The starting design was a 117-residue nanobody with no settled way of sitting on its target, lactoylglutathione lyase from the Bacillus cereus group. Every structure and effect described here was computed, by predicting complexes and comparing their interfaces, and none was measured.

The target's sequence: MKVFRLELFVEDLKKSADFYKDLLGFEITKHKSTAISLQYTNLSLLLTKESTWKTDHYFKKMNKSSKGKGVEFILQPKNFDSLYHHIKKSGYQLESELTLQSWGSNDFRIIDPDGYYWRIST

The starting nanobody: QVQLQESGGGLVQPGGSLRLSCAASGSSITSYIMGWYRQAPGKQRELVAAINSVGQTTYADSVKGRFTISRDNAKNTVYLQMNSLKPEDTAVYYCTALSNYSGERYWGQGTQVTVSS

Predicted starting complex, target first:
């Protein structure tokens, strides 16, 4: 039984899908003209083109810089070291470099093309 | 799967020093976050110190400046140098390894440190 799915509204569907697929290691499971479904183990992600919002859509009034404010997404990848080195090799800018946190875990921070904030953690 | 064996605990007077060792077997520790937790009677287990594979360290506020964590990957061993010991440092100290690969955390059996006059 699936209880949760994350939907992110994005400006450029291909750019966002490339970020999650090529940098973070998500797998594309369905591809539509206005939406792409991705999976990472038990996490289901839906990317939806924000241009599909109708005039009275709740998110239509949102300032673009407000995307994801107040929310931090946390990914615990299958192989943290491999992912970190992959992203460093790609040249994609990290929001925060590898840091050993006071609670004893490694993490780094990365922002997707629309401003959605991710903490990649051990 | 890594196995951890602590040593170096014991009874020491306030102001004294001890050096704890944690010998690892079954896997190399080079890719692990290594650390020490402690648990006093009736209290929750707390992080004392940790060191990651690139040498970054973190310490609990209560031990900063007095304790030093280090690792020797060639000997597959982690150390905790404890100086200026206080009665409130009395606890069972546990070595821990957190895999950067699987995210799994492994624990030793613990070693008793008692600081008393």
């Amino acid at each position: 039984m699936k209880v949760f799915r994350l939907e992110l509204f994005v400006e450029d569907l291909k750019k966002s899908a490339d970020f999650y697929k090529d940098l973070l290691g998500f797998e594309i499971t369905k591809h539509k003209s206005t939406a792409i479904s991705l999976q990472y183990t038990n996490l289901s992600l839906l990317l939806t083109k924000e241009s599909t919002w109708k005039t009275d859509h709740y998110f239509k009034k949102m300032n673009k810089s407000s995307k994801g404010k107040g929310v931090e997404f946390i990914l615990q990848p299958k192989n943290f070291d491999s992912l970190y080195h992959h992203i460093k090799k790609s040249g994609y800018q990290l929001e925060s470099e590898l840091t050993l946190q006071s609670w004893g875990s490694n993490d780094f921070r990365i922002i997707d093309p629309d401003g959605y904030y991710w903490r990649i953690s051990t | 799967q890594v196995q951890l064996q602590e040593s170096g605990g014991g009874l020491v007077q306030p102001g004294g020093s001890l050096r704890l060792s944690c010998a690892a077997s079954g896997s190399s520790i080079t890719s692990y976050i290594m650390g020490w937790y402690r648990q006093a009677p009736g209290k929750q287990r707390e992080l004392v110190a940790a060191i990651n594979s690139v040498g970054q360290t973190t310490y609990a506020d209560s031990v900063k400046g007095r304790f030093t964590i280090s690792r020797d990957n060639a000997k597959n061993t982690v150390y905790l140098q404890m100086n200026s010991l206080k009665p409130e440092d009395t606890a069972v100290y546990y070595c821990t390894a957190l895999s950067n690969y699987s995210g799994e955390r492994y624990w030793g059996q613990g070693t008793q440190v008692t600081v008393s006059s």

Residues are numbered sequentially along each chain, without an antibody numbering scheme. Each mutant was made from, and compared with, the best design up to that point, the parent.

The first replacement, N52W in CDR2, yielded a looser predicted binder. Neither parent nor mutant could be placed reliably, so no contact explained why trading a small amide for a bulky indole did harm.

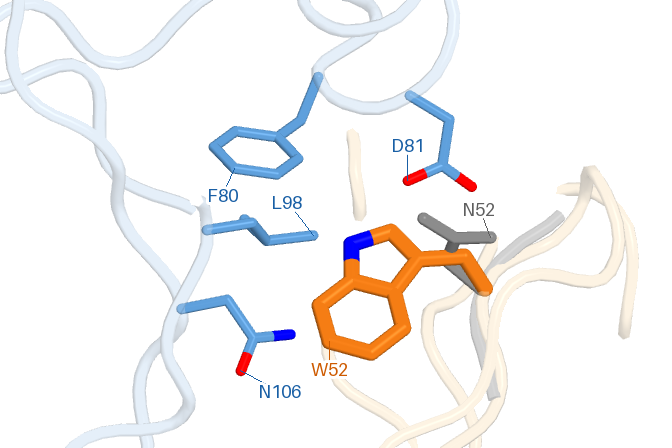
N52W near target F80, D81, L98 and N106, with the old binder laid onto the new pose; in the close-ups, old side chains are gray, new ones orange and target residues blue. Throughout, dashed lines are the polar contacts of just the one model drawn; the text counts only contacts that most of the models share.

T58D, also in CDR2, was predicted to leave the nanobody a poorer binder. It put a negative charge in place of a neutral, branched side chain, but the pose stayed uncertain and the cause could not be traced.

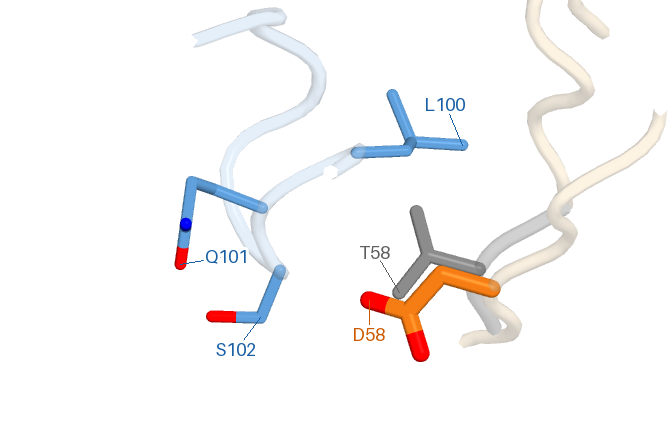
T58D with target L100, Q101 and S102.

In the modelled complex, I51W reduced affinity. This CDR2 position usually points into a nanobody's core, where tryptophan may have been too large. Again there was no trustworthy pose to consult.

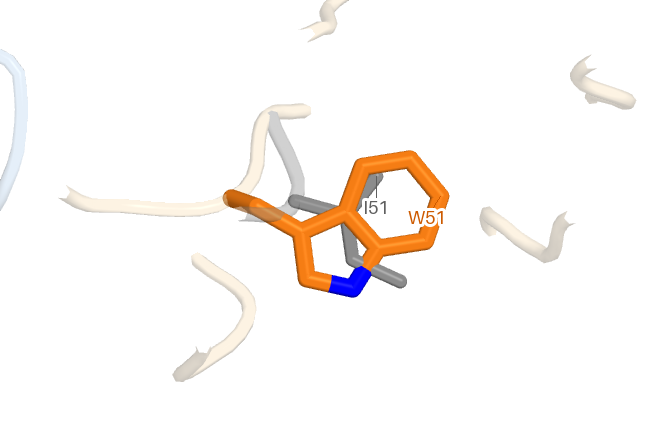
I51W, with the old binder laid onto the new pose and no target residue close enough to draw.

Predicted binding after T58V was stronger. A defined pose now emerged, with the binder's V58 resting against target L100, in a strand, and S102, in the adjoining loop. Valine has nearly the shape of threonine, with a methyl in place of the hydroxyl. Together with the aspartate result, this suggested that the patch preferred a nonpolar neighbor. The mutant became the parent.

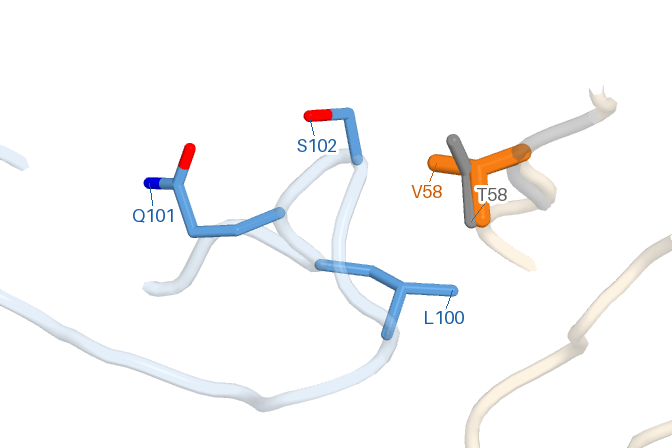
T58V with target L100, Q101 and S102.

N100H, in CDR3, gave a looser binder in the model. Like the asparagine, the histidine made a backbone-to-backbone hydrogen bond with target F80, and both hydrogen-bonded to and leaned on target D81, in a helix. These unchanged contacts did not account for the loss.

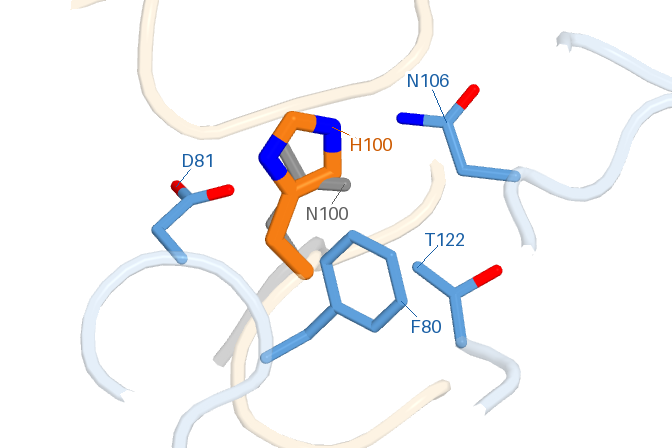
N100H with target F80, D81, N106 and T122.

Against the parent, S31N/Y101V was predicted to make a far better binder. In CDR1, S31 had had no lasting contact, whereas the longer N31 hydrogen-bonded to target D81. In CDR3, V101 lay against target N79 as the tyrosine had, but its backbone hydrogen bond moved from N79 to F80. The binder's N100 shifted in step, moving its own backbone bond from F80 to D81 and its packing from D81 to F80, and gaining a hydrogen bond to target N106. The binder's V54 let go of target L98.

CDR3 seemed to have slid one residue along the target into a better register. Since the replacements came together, neither could take the credit alone, and both were carried forward.

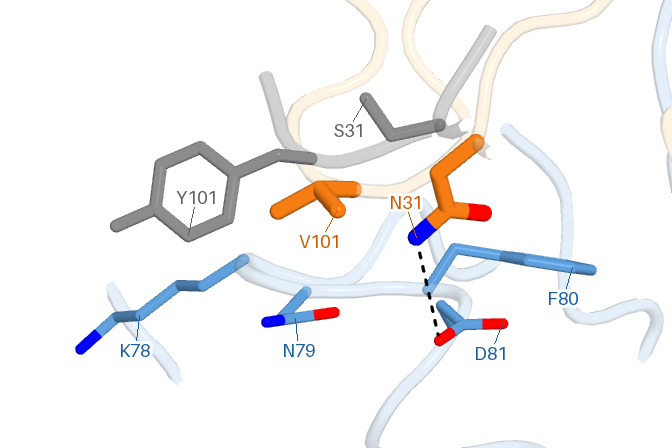
S31N/Y101V with target K78, N79, F80 and D81.

For the binder on its target, N52D sharply reduced predicted affinity. The binder's N52 had packed against target L100 and hydrogen-bonded to target N106, and the mutant had no dependable pose. Aspartate keeps the size of asparagine but lacks its hydrogen-bond donor, and its charge would probably be costly to bury beside a leucine.

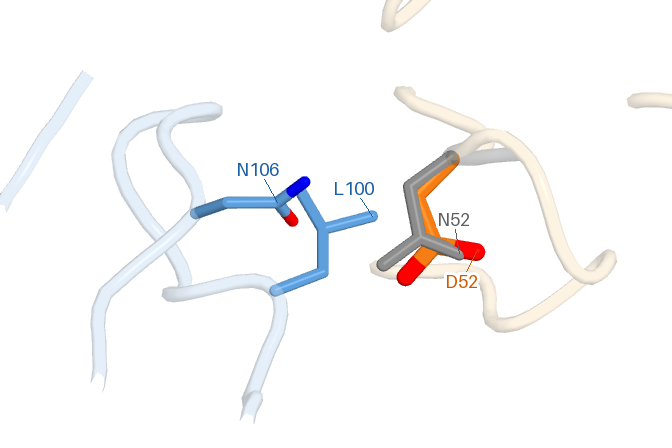
N52D with target L100 and N106, the mutant laid onto the parent's pose.

Modelled binding after G103I, in CDR3, was much weaker. The glycine had only grazed target T122, and isoleucine packed against it. However, the binder lost the hydrogen bonds from its N31 to target D81 and from its V101 backbone to target F80, while its N100 resumed its earlier backbone bond to F80 and packing on D81. The added bulk, or the loss of glycine's flexibility, apparently pushed the loop back toward its old register.

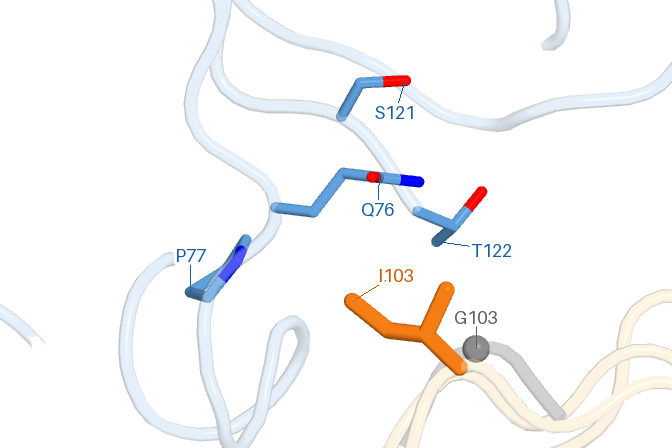
G103I with target Q76, P77, S121 and T122.

V101Q yielded a looser predicted binder. Glutamine preserved the valine's packing on target N79 and backbone bond to target F80. The changes came nearby, where the binder's N100 settled against target D81 and its N31 lost the hydrogen bond to that residue. A longer, polar side chain may have held CDR3 less precisely than compact valine.

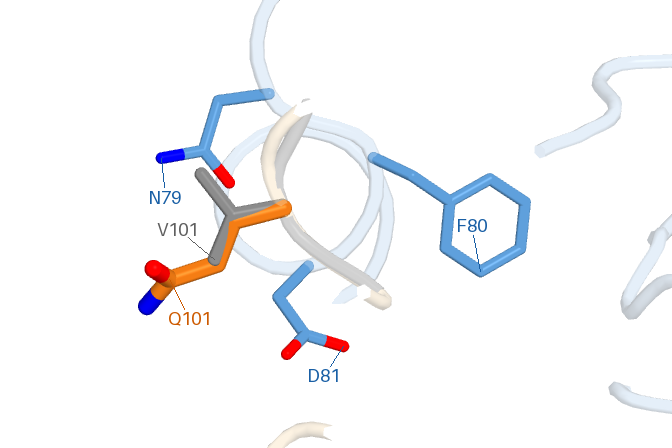
V101Q with target N79, F80 and D81.

I33A/I51D was expected to leave the nanobody a far poorer binder. In CDR1, I33 had covered target L100, S105 and N106, while I51 in CDR2 had only brushed L100. The mutant could no longer be placed with confidence. Alanine removed much of a nonpolar contact surface, and aspartate put charge at a probably buried position; either could have been responsible.

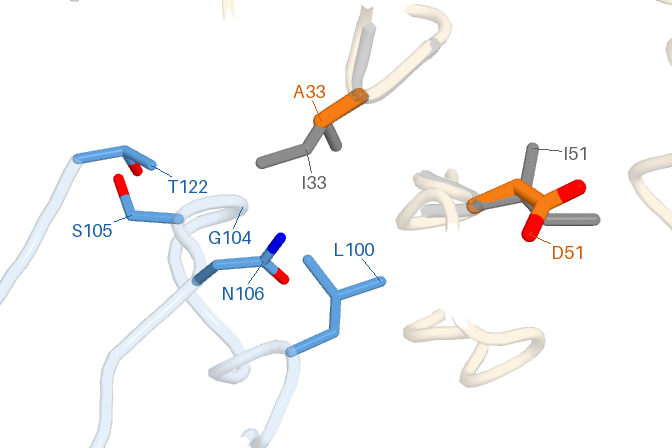
I33A/I51D with target L100, G104, S105, N106 and T122, the mutant laid onto the parent's pose.

In the computed complex, A50P in CDR2 lowered affinity greatly. Proline pressed on target L100 and G104, which alanine had scarcely reached, and the binder's V54 regained target L98. Yet the bonds from binder N31 to target D81 and from binder V101 to target F80 disappeared, and the binder's N100 went back to packing on D81 and bonding to the F80 backbone. Proline, rigid and without a backbone NH, may have distorted the binder's strand. As with G103I, closer local packing came with losses elsewhere.

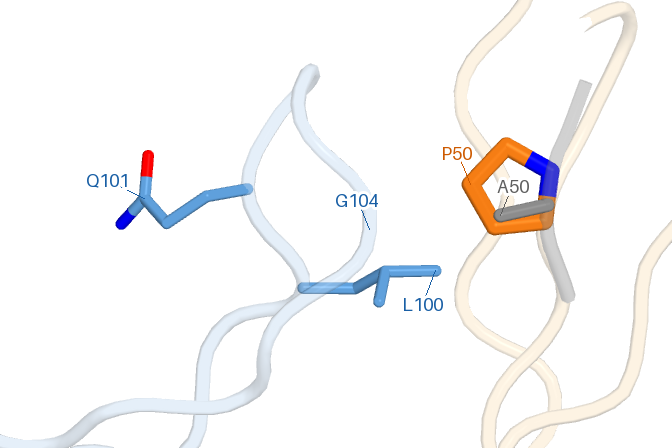
A50P with target L100, Q101 and G104.

Binding after N31M was predicted to be much weaker. Methionine's side chain could not replace the asparagine's hydrogen bond to target D81, and it found no steady partner. The binder's N100 also shifted its packing from target F80 to D81. This single replacement supported the idea that the amide at position 31 helped secure the interface.

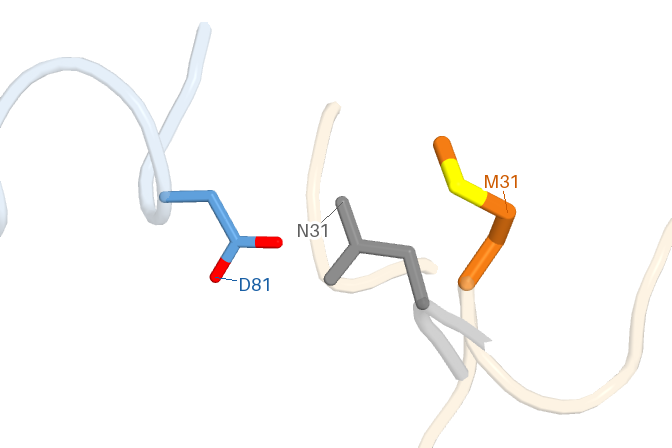
N31M with target D81.

N100D/S102G, both in CDR3, produced a far looser binder in the model. The binder's N100 had packed on target F80 and hydrogen-bonded to N106 and the D81 backbone, while its S102 had only skimmed target K78. No reliable pose survived. A carboxylate near D81 could have been repelled, and glycine could have slackened the loop, but the two effects were not separated.

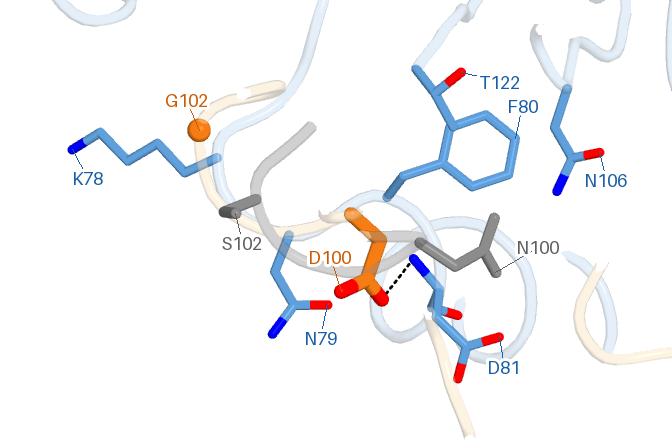
N100D/S102G with target K78, N79, F80, D81, N106 and T122.

Against the parent, L98M in CDR3 was predicted to make a better binder. The leucine had made only glancing contact with target G104, S105 and T122, whereas methionine packed against S105. Its unbranched, flexible side chain plausibly fitted that strand more closely. The gain came even though the binder's I33 stopped packing on target L100, and this mutant became the parent.

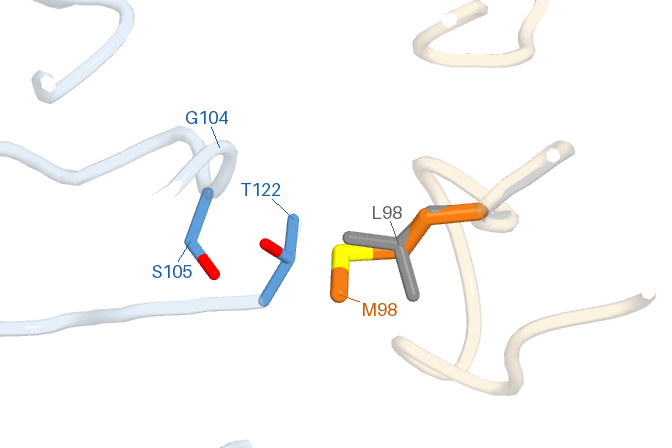
L98M with target G104, S105 and T122.

For the modelled complex, Q56T/G103P was strongly affinity-reducing. In CDR2, Q56 had hydrogen-bonded to the backbone of target L98 and L100, and in CDR3, G103 had lain lightly by target T122. The mutant's placement became uncertain. Threonine was probably too short to reach that backbone, and proline would have restricted a position where isoleucine had already fared badly, though the blame could not be divided.

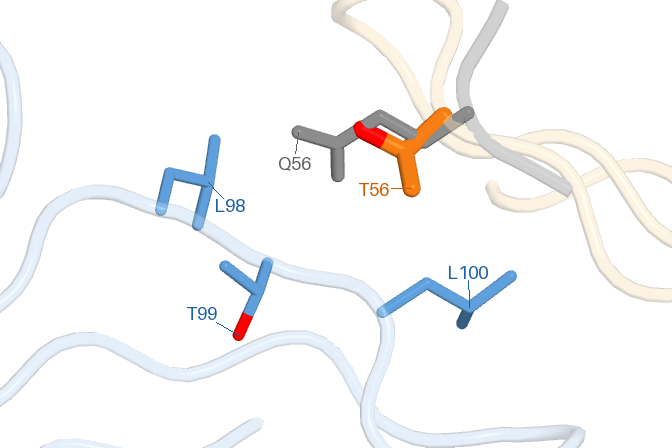
Q56T with target L98, T99 and L100.

Predicted binding after N31R/N52L was far weaker. The binder's N31 had bonded to target D81, and its N52 had bonded to target N106 while touching L100. With both gone, no convincing pose remained. Arginine might in principle pair with aspartate but is much longer than asparagine, and leucine has no polar group to offer N106. Either or both may have mattered.

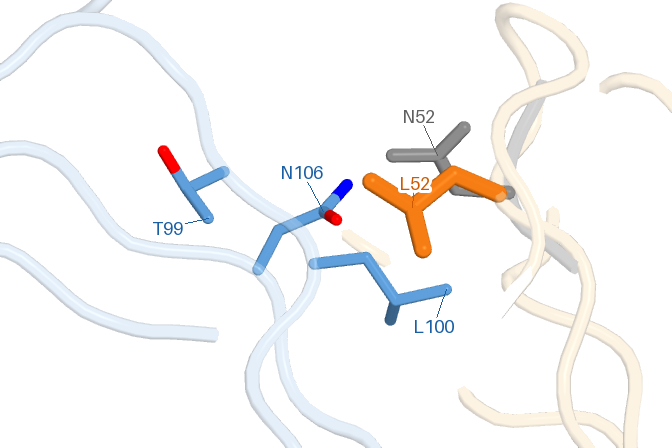
N52L with target T99, L100 and N106, the mutant laid onto the parent's pose.

T57N, in CDR2, yielded a binder predicted to be about equivalent to the parent. Both side chains only just reached target L100, so exchanging one small polar residue for another probably had little to disturb. The parent was retained.

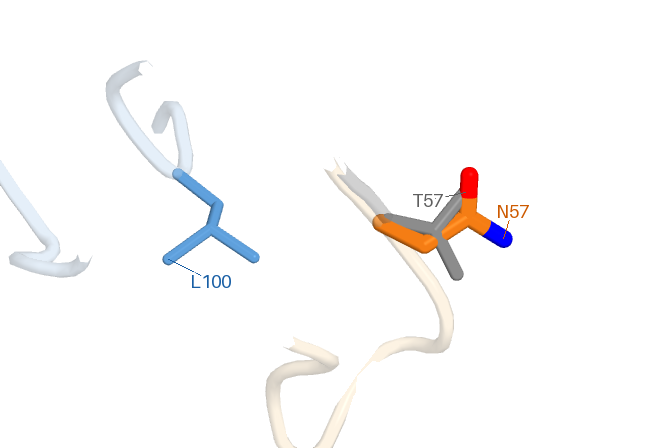
T57N with target L100.

The best design overall therefore carried S31N/T58V/L98M/Y101V. It was predicted to bind far better than the starting nanobody, and its interface was now modelled with confidence.

Its sequence: QVQLQESGGGLVQPGGSLRLSCAASGSSITNYIMGWYRQAPGKQRELVAAINSVGQTVYADSVKGRFTISRDNAKNTVYLQMNSLKPEDTAVYYCTAMSNVSGERYWGQGTQVTVSS

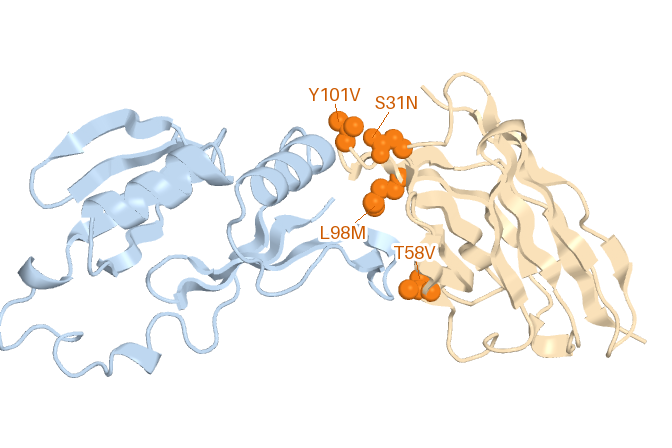
The whole final complex, with the target pale blue, the binder pale orange and the side chains that differ from the start as orange spheres.

What the predictions favored against this target was a binder that held two neighboring surfaces. Along target N79, F80 and D81, they favored precise hydrogen bonding: asparagine at binder position 31 to reach D81, asparagine at 100 to bridge D81 and N106, and compact valine at 101 against N79, with the CDR3 backbone paired to F80 and D81.

Along the target's stretch from L98 to N106, they favored nonpolar packing with well-placed amides. The binder's V58 lay on L100 and S102, its framework L47 on W103, its I33 on S105 and N106, and its M98 on S105. Its N52 touched L100 while bonding to N106, and its Q56 reached the backbone of L98 and L100. Of these, L47 was never varied, and I33 and Q56 were changed only in pairs.

The predictions disfavored negative charge at binder positions 52 and 58, tryptophan at 51 or 52, proline at 50, a bulky residue in place of glycine at 103, and the substitutes tried for the asparagines at 31, 52 and 100. Above all, they favored preserving the hydrogen bonds to target F80 and D81 over gaining extra packing at their expense.